A lone tryptophan marks the point where a helix gives way to a strand at this site on a SnoaL-like domain-containing protein from Xanthobacteraceae. The binder is a 120-residue nanobody.

Target sequence: MDNATIISQLYESFARGDVTAVLERLDPAVEWFEAEGYPAVGGRHVGHAGVVEALSRVAADWDQLALIPDRFVAQDNCVIVLGVVSGSYRASRKSFRSRFAHEWLLRNGLVTLWRAHLDTALVREATTG

Starting binder: QVQLQESGGGLVQAGGSLRLSCAASGRISSDNVVAWFRQTPGKEREFVAAIILSDGKTLYADSVKGRLTISRGNAKNTVSLQMNVLKPDDTAVYYCAAIGFENGQTKAYWGQGTQVTVSS

Predicted complex (target, then binder):
């Protein structure tokens, strides 16, 4: 299975909430980088526990968070995914919608790094209220 | 709508043990993650432990590894956190959360919290 297919299936697993399937594709020492501008969760998280922590914090703070990928670009061990992310901040009830770029690095069919890039000014504006 | 209630908190001496329970008022989907967080005044909630209900996999923060054990409880729709060799730094309000998806979007349900106080 090529890297682009692995990553495409990961987004499908996220969309249906299949955390087990997501973690099965992640190296035990995976580096998971949430965008630095995300309140509380921004920055580096390590391993499966770090990923579950990051996902849990995001779900706690953001209602109706949705990721919709629309383009996959693969070369060697890297897959870049473009799409749209949206959600509502629970405390302010304000929403944002931003294009994203996700960097995925793989080795031997396992993700070793994920990094999110998006417009964190829009995210921060949604948290003010 | 799932309602969560924590229990089992209290005052304990350093080195002691407590067992926390998180009970759900309804069914928790097997796709959900149940996680424990803790919070001290003036700080953000800290991840403690999680269990993935579909396969029973458990995950722990480094700060509690080896001392705390998350598991399914004996009663239906419960998750437990066994806390051993407690330290004053473990003093916090402990929250459980059930985290999953509805209609392709994130959904989280939180309990009200239970106080754990560890005296030196």

Every verdict on binding here, like every structure, comes from computation rather than measurement. Residues are numbered sequentially along each chain, not by an antibody scheme. Each variant makes replacements in the best binder so far, called the template, and is compared with it.

## Variant 1

Up, down or flat: predicted binding after A35L and A108V?

Down, so the starting design remains the template. In CDR1, Leu35 only grazes the target, as alanine did. In CDR3, Val108 extends alanine's packing on target Ala59 to Ala60. However, binder Thr106 loses its hydrogen bonds to the target backbone at Trp62 and Leu65, which may outweigh the added packing.

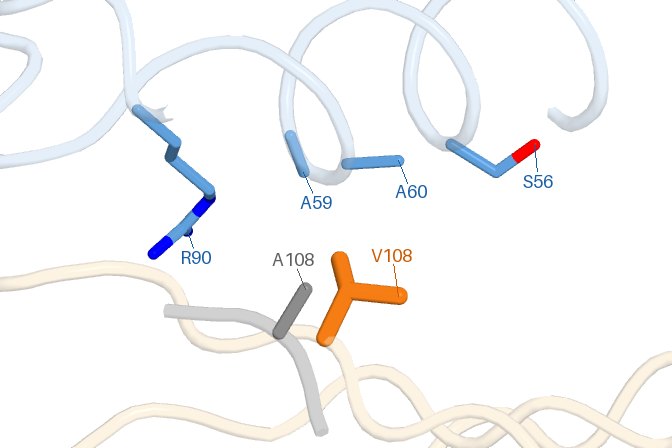
A108V near target Ala59 and Ala60, with the old side chain gray, the new one orange and target residues blue. Dashes in these pictures mark polar contacts in a single prediction; the description keeps to bonds found in a majority of the models.

## Variant 2

Is predicted binding diminished in the variant with D31N and I99Y?

No, it is enhanced, and both replacements enter the template. In CDR3, Ile99 simply rested on target Ser56. Tyrosine, a ring tipped with a hydroxyl, spreads over Leu55, Ser56 and Ala59 of that helix and hydrogen-bonds to the serine's side chain and backbone. CDR1 position 31 stays peripheral, so the tyrosine is the likelier cause.

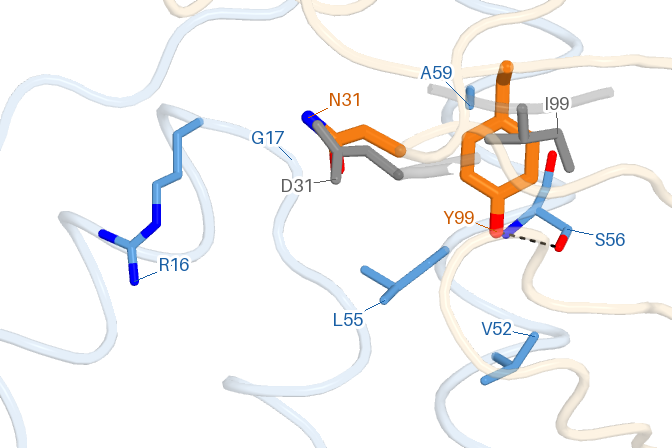
I99Y and D31N with target Arg16, Gly17, Leu55, Ser56 and Ala59.

## Variant 3

Do I52V and G104R improve complementarity at the interface?

No, modelled binding worsens, and neither is kept. Where glycine made little contact, Arg104 in CDR3 forms a salt bridge with target Glu12 and packs against Ala15. In CDR2, the shorter Val52 still meets target Val19. These contacts do not explain the decline.

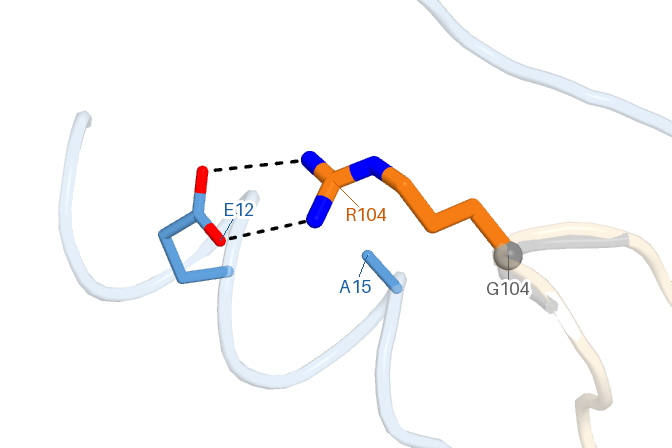
G104R beside target Glu12 and Ala15.

## Variant 4

True or false: F101L with T106D would boost affinity for the target?

False; predicted affinity falls sharply, and the template stands. Both positions lie in CDR3. Leu101 keeps phenylalanine's contact with target Gly17 and adds Arg16. Thr106 had hydrogen-bonded to the target backbone at Trp62, Gln64 and Leu65, whereas Asp106 only brushes Gln64. A carboxylate cannot donate a hydrogen bond to backbone carbonyls, which plausibly contributes to the loss.

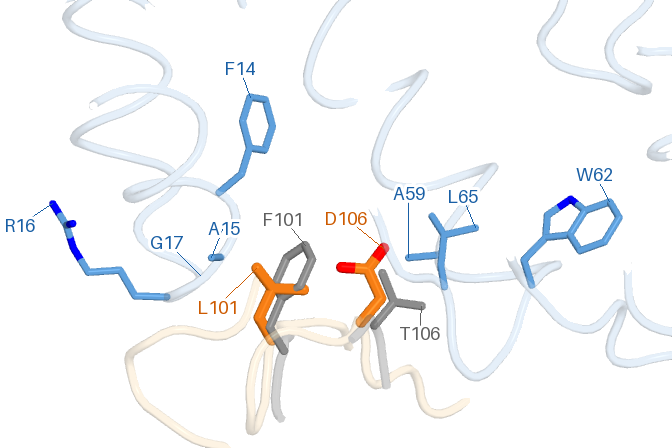
T106D and F101L with target Arg16, Gly17, Trp62 and Leu65.

## Variant 5

Would V33S and Q105N make the binder better?

Probably not; it looks far worse in the prediction, and both are dropped. In CDR1, Val33 packed against target Val19, but the small, polar serine finds no lasting partner. In CDR3, shortening Gln105 to asparagine leaves only a faint touch on target Gln64. Either loss of packing could be responsible.

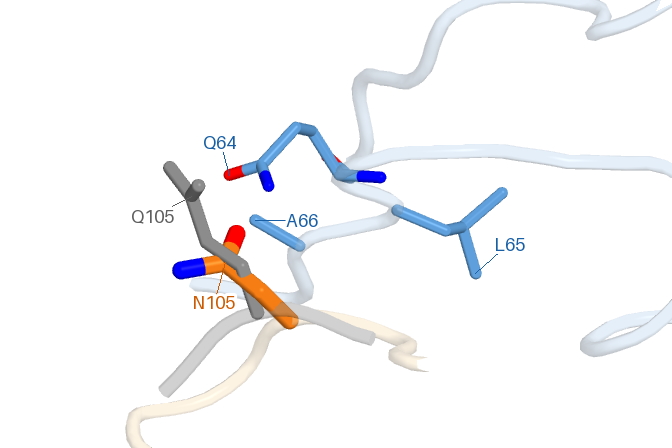
Q105N beside target Gln64, Leu65 and Ala66.

## Variant 6

What is the expected binding outcome of G104P and Q105I?

Probably greatly diminished binding, so the template is unchanged. In CDR3, Pro104 packs against target Gln64 and Ala66, where glycine hardly engaged. Ile105 trades glutamine's packing on target Gln64 for Ala59 and Leu65, and pairs with the strand's backbone. Meanwhile binder Thr106 loses its backbone pairing with target Gln64, and binder Tyr99 leaves target Leu55. The loop may be shifting into a poorer arrangement.

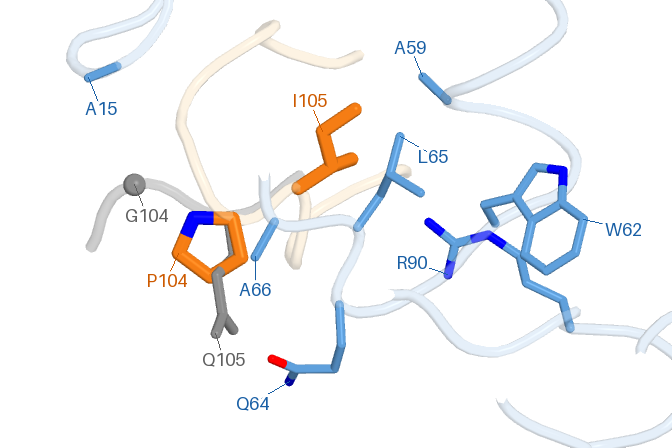
Q105I and G104P with target Ala59, Gln64, Leu65 and Ala66.

## Variant 7

Up, down or flat: computed binding after Y99I and T106I?

Down, and neither CDR3 replacement is retained. Ile99 touches target Ser56 and Ala59 but lacks tyrosine's hydrogen bonds and its reach to Leu55. Ile106 preserves packing and backbone pairing with target Leu65, while the bonds to Trp62 and Gln64 disappear. Each replacement removes a hydroxyl, and their costs cannot be separated.

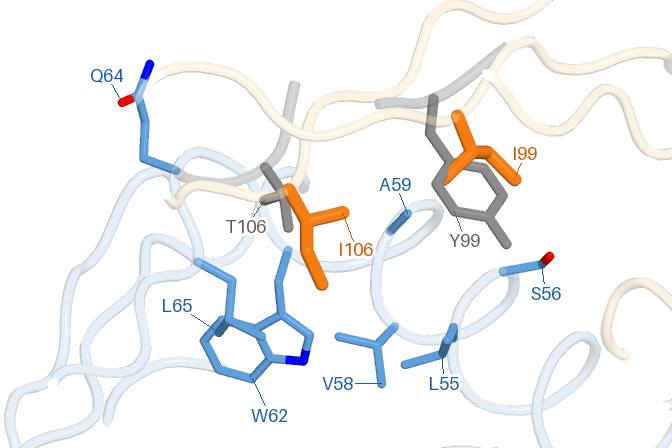
T106I and Y99I with target Leu55, Ser56, Trp62, Gln64 and Leu65.

## Variant 8

Is binding diminished in the variant carrying L59M and F101W?

No, it is predicted to be about the same, and the template stays. In CDR2, Met59 covers target His48, Ala49 and Val52 just as leucine does, consistent with their similar size and nonpolar character. In CDR3, the larger Trp101 adds target Phe14 to the existing Gly17 contact without evident benefit.

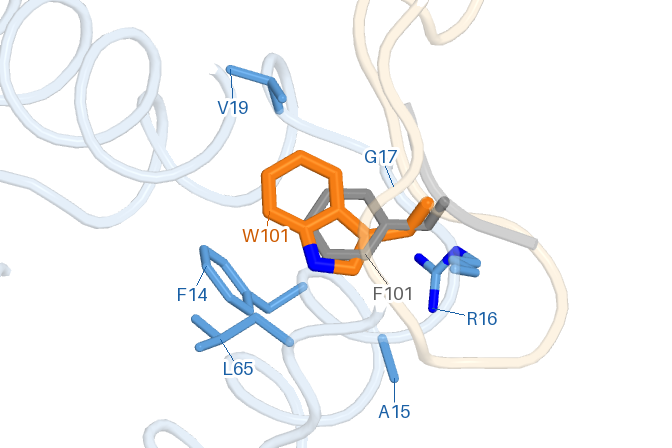
F101W near target Phe14, Gly17 and Val19.

## Variant 9

Do F101I and A108V improve the fit to the target?

No, predicted binding worsens greatly, and the pair is discarded. In the template's CDR3, Phe101 lies on target Gly17 and Ala108 skims target Ala59 and Arg90. The variant cannot be placed reliably, so there are no new contacts to interpret. Valine at 108 has now featured in two setbacks, though never alone.

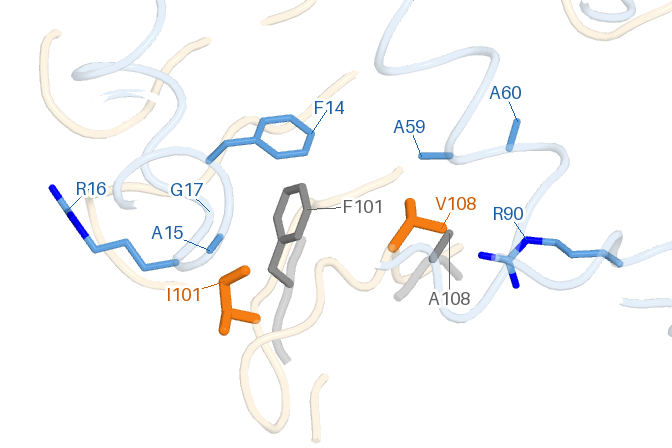
F101I and A108V with target Phe14, Gly17, Ala59 and Arg90.

## Variant 10

True or false: I52G with F101L would raise the binder's affinity?

False; computed affinity drops steeply, and the template holds. No dependable binding arrangement emerges. Glycine removes the CDR2 side chain that rested on target Val19, a likelier culprit than exchanging one hydrophobic CDR3 residue for another over target Gly17, although this is only an inference.

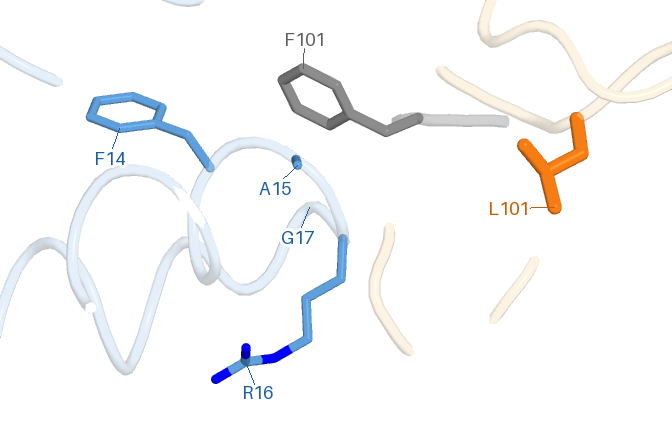
F101L near target Phe14, Ala15, Arg16 and Gly17, with the variant laid onto the template's pose.

## Variant 11

Would Y99N and T106V make a better binder?

Probably not; the modelled binding looks worse, so both CDR3 replacements are left behind. Asn99 scarcely reaches the target helix that tyrosine covered at Leu55, Ser56 and Ala59. Val106 has threonine's shape without its hydroxyl, and its hydrogen bonds to target Trp62, Gln64 and Leu65 are gone. This suggests that shape alone is insufficient beside that strand.

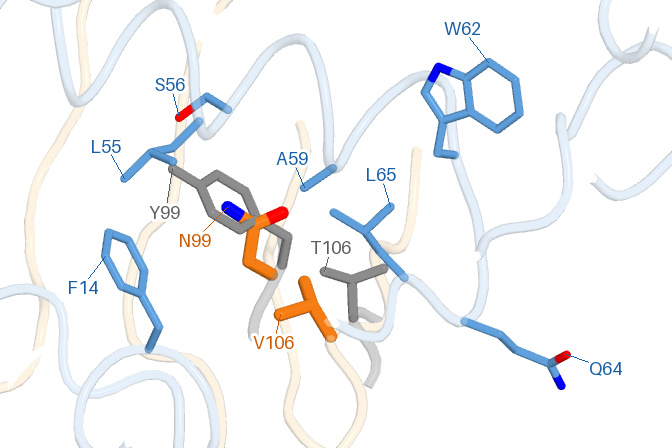
T106V and Y99N with target Ser56, Ala59, Trp62, Gln64 and Leu65.

## Variant 12

What binding outcome is expected from G100R and A108G?

Probably improved binding, and this variant becomes the template. In CDR3, Arg100 has no stable target contact, like the glycine before it. Gly108 gives up alanine's light touch on target Ala59 and stays near Arg90. Elsewhere, binder Asn32 gains packing and a hydrogen bond to the backbone of target Gly17, while binder Asp55 stops packing against target Thr20. The benefit may be indirect, through loop shape.

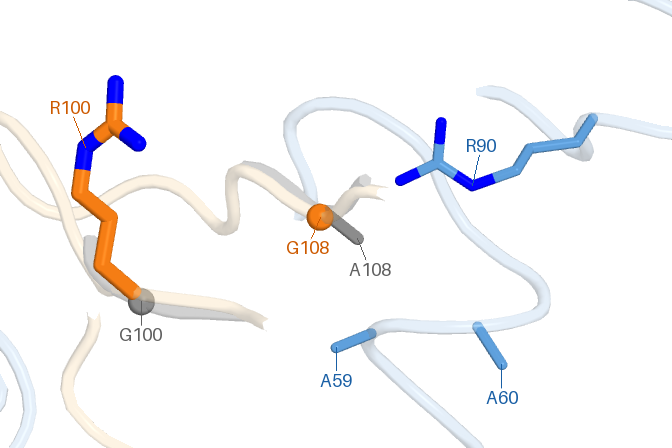
A108G and G100R with target Ala59, Ala60 and Arg90.

## Variant 13

Up, down or flat: expected binding after A35Y and L59W?

Far down, and neither is adopted. In the template, Ala35 of CDR1 lies just within reach of target Ser56, and Leu59 of CDR2 fits against target His48, Ala49 and Val52. Bulky rings might crowd this helix, but the variant yields no trustworthy complex in which to check.

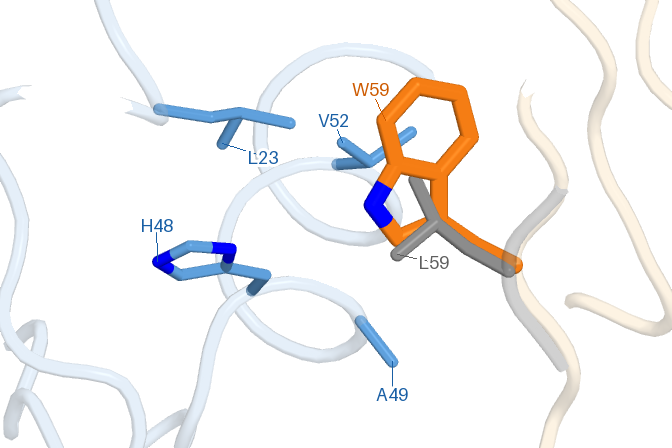
L59W near target Leu23, His48, Ala49 and Val52, with the variant laid onto the template's pose.

## Variant 14

Is modelled binding diminished by F101L and Y109N?

No, it is enhanced, and both CDR3 replacements are carried forward. Leu101 packs against target Phe14 and Ala15 as well as phenylalanine's partner, Gly17. Asn109 rests on target Arg90, whereas tyrosine had no consistent contact. Either could help. F101L also appeared in two much poorer variants, which suggests that its companions there, or the earlier template, made the difference.

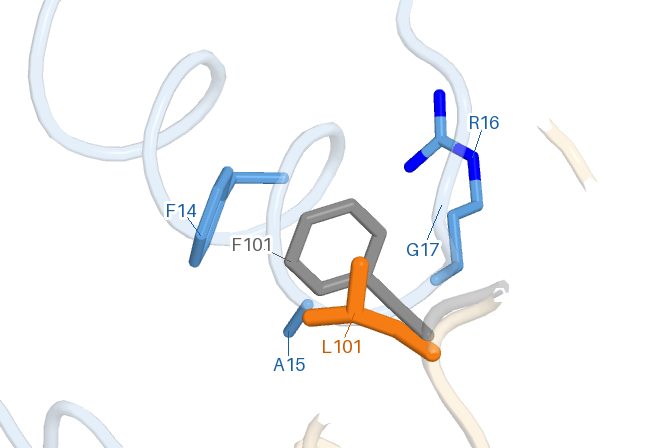
F101L beside target Phe14, Ala15, Arg16 and Gly17.

## Variant 15

Do L59A and N109S improve complementarity with the target?

No, computed binding is much worse, and the template is retained. In CDR2, Ala59 still meets target Ala49 and Val52 but falls short of His48. In CDR3, Ser109 loses asparagine's contact with target Arg90. Both side chains are smaller, and hydrogen bonds gained elsewhere apparently cannot make up for the lost packing.

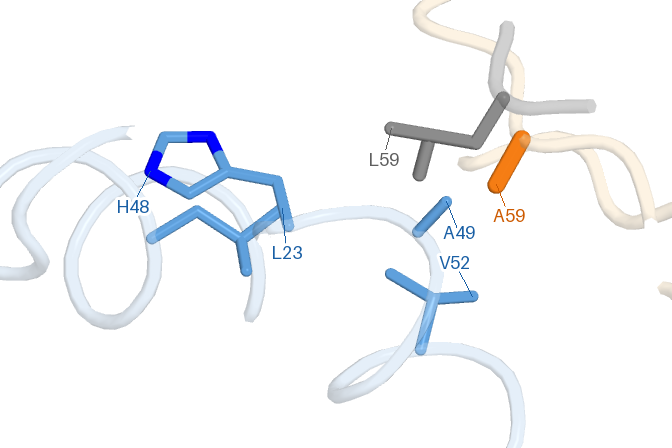
L59A near target His48, Ala49 and Val52.

## Variant 16

True or false: D55H with Y99M would boost affinity?

False; predicted affinity stays roughly level, and the template is not replaced. In CDR2, His55 keeps aspartate's hydrogen bond to target Thr20 and adds packing there. In CDR3, Met99 loses tyrosine's hydrogen bond to target Ser56 but still covers Leu55, Ser56 and Ala59, and reaches Val19. Coverage of the helix may therefore matter more than the hydroxyl, unless the histidine is compensating.

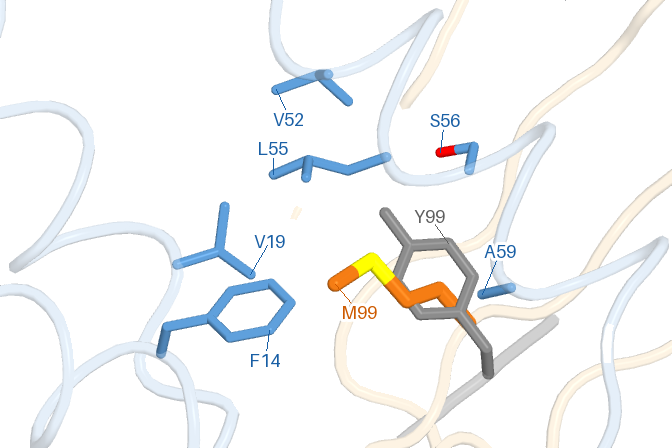
Y99M with target Val19, Leu55, Ser56 and Ala59.

## What the target wants

The best design is variant 14, which carries D31N, I99Y, G100R, F101L, A108G and Y109N and is predicted to bind far better than the start.

Final binder: QVQLQESGGGLVQAGGSLRLSCAASGRISSNNVVAWFRQTPGKEREFVAAIILSDGKTLYADSVKGRLTISRGNAKNTVSLQMNVLKPDDTAVYYCAAYRLENGQTKGNWGQGTQVTVSS

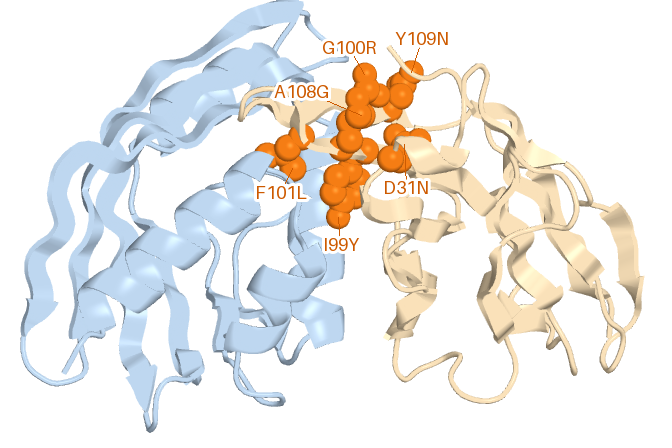
The whole final complex, with the target pale blue, the binder pale orange and side chains that differ from the start as orange spheres.

Because replacements came in pairs, preferences at single positions are inferences. In CDR3, the predictions favor a large residue at 99, tyrosine or methionine, spanning target Leu55, Ser56 and Ala59. They favor Thr106 for hydrogen bonding to the target strand from Trp62 to Leu65, with Gln105 alongside. Binder position 101 suits a hydrophobic residue such as leucine over target Phe14, Ala15 and Gly17, while binder Gly108 and Asn109 suit target Arg90.

Outside CDR3, they favor binder Val33 and Ile52 against target Val19, a hydrogen-bonding residue at 55 for target Thr20, and leucine or methionine at 59 against target His48, Ala49 and Val52. Framework residues Phe37, Arg45, Phe47 and Trp110, never varied, also engage that helix.

The predictions argue against shrinking binder positions 33, 52 or 59, adding bulk at 35 or 108, putting tryptophan at 59, and disturbing residues 104 to 106, even when a replacement brings new contacts of its own.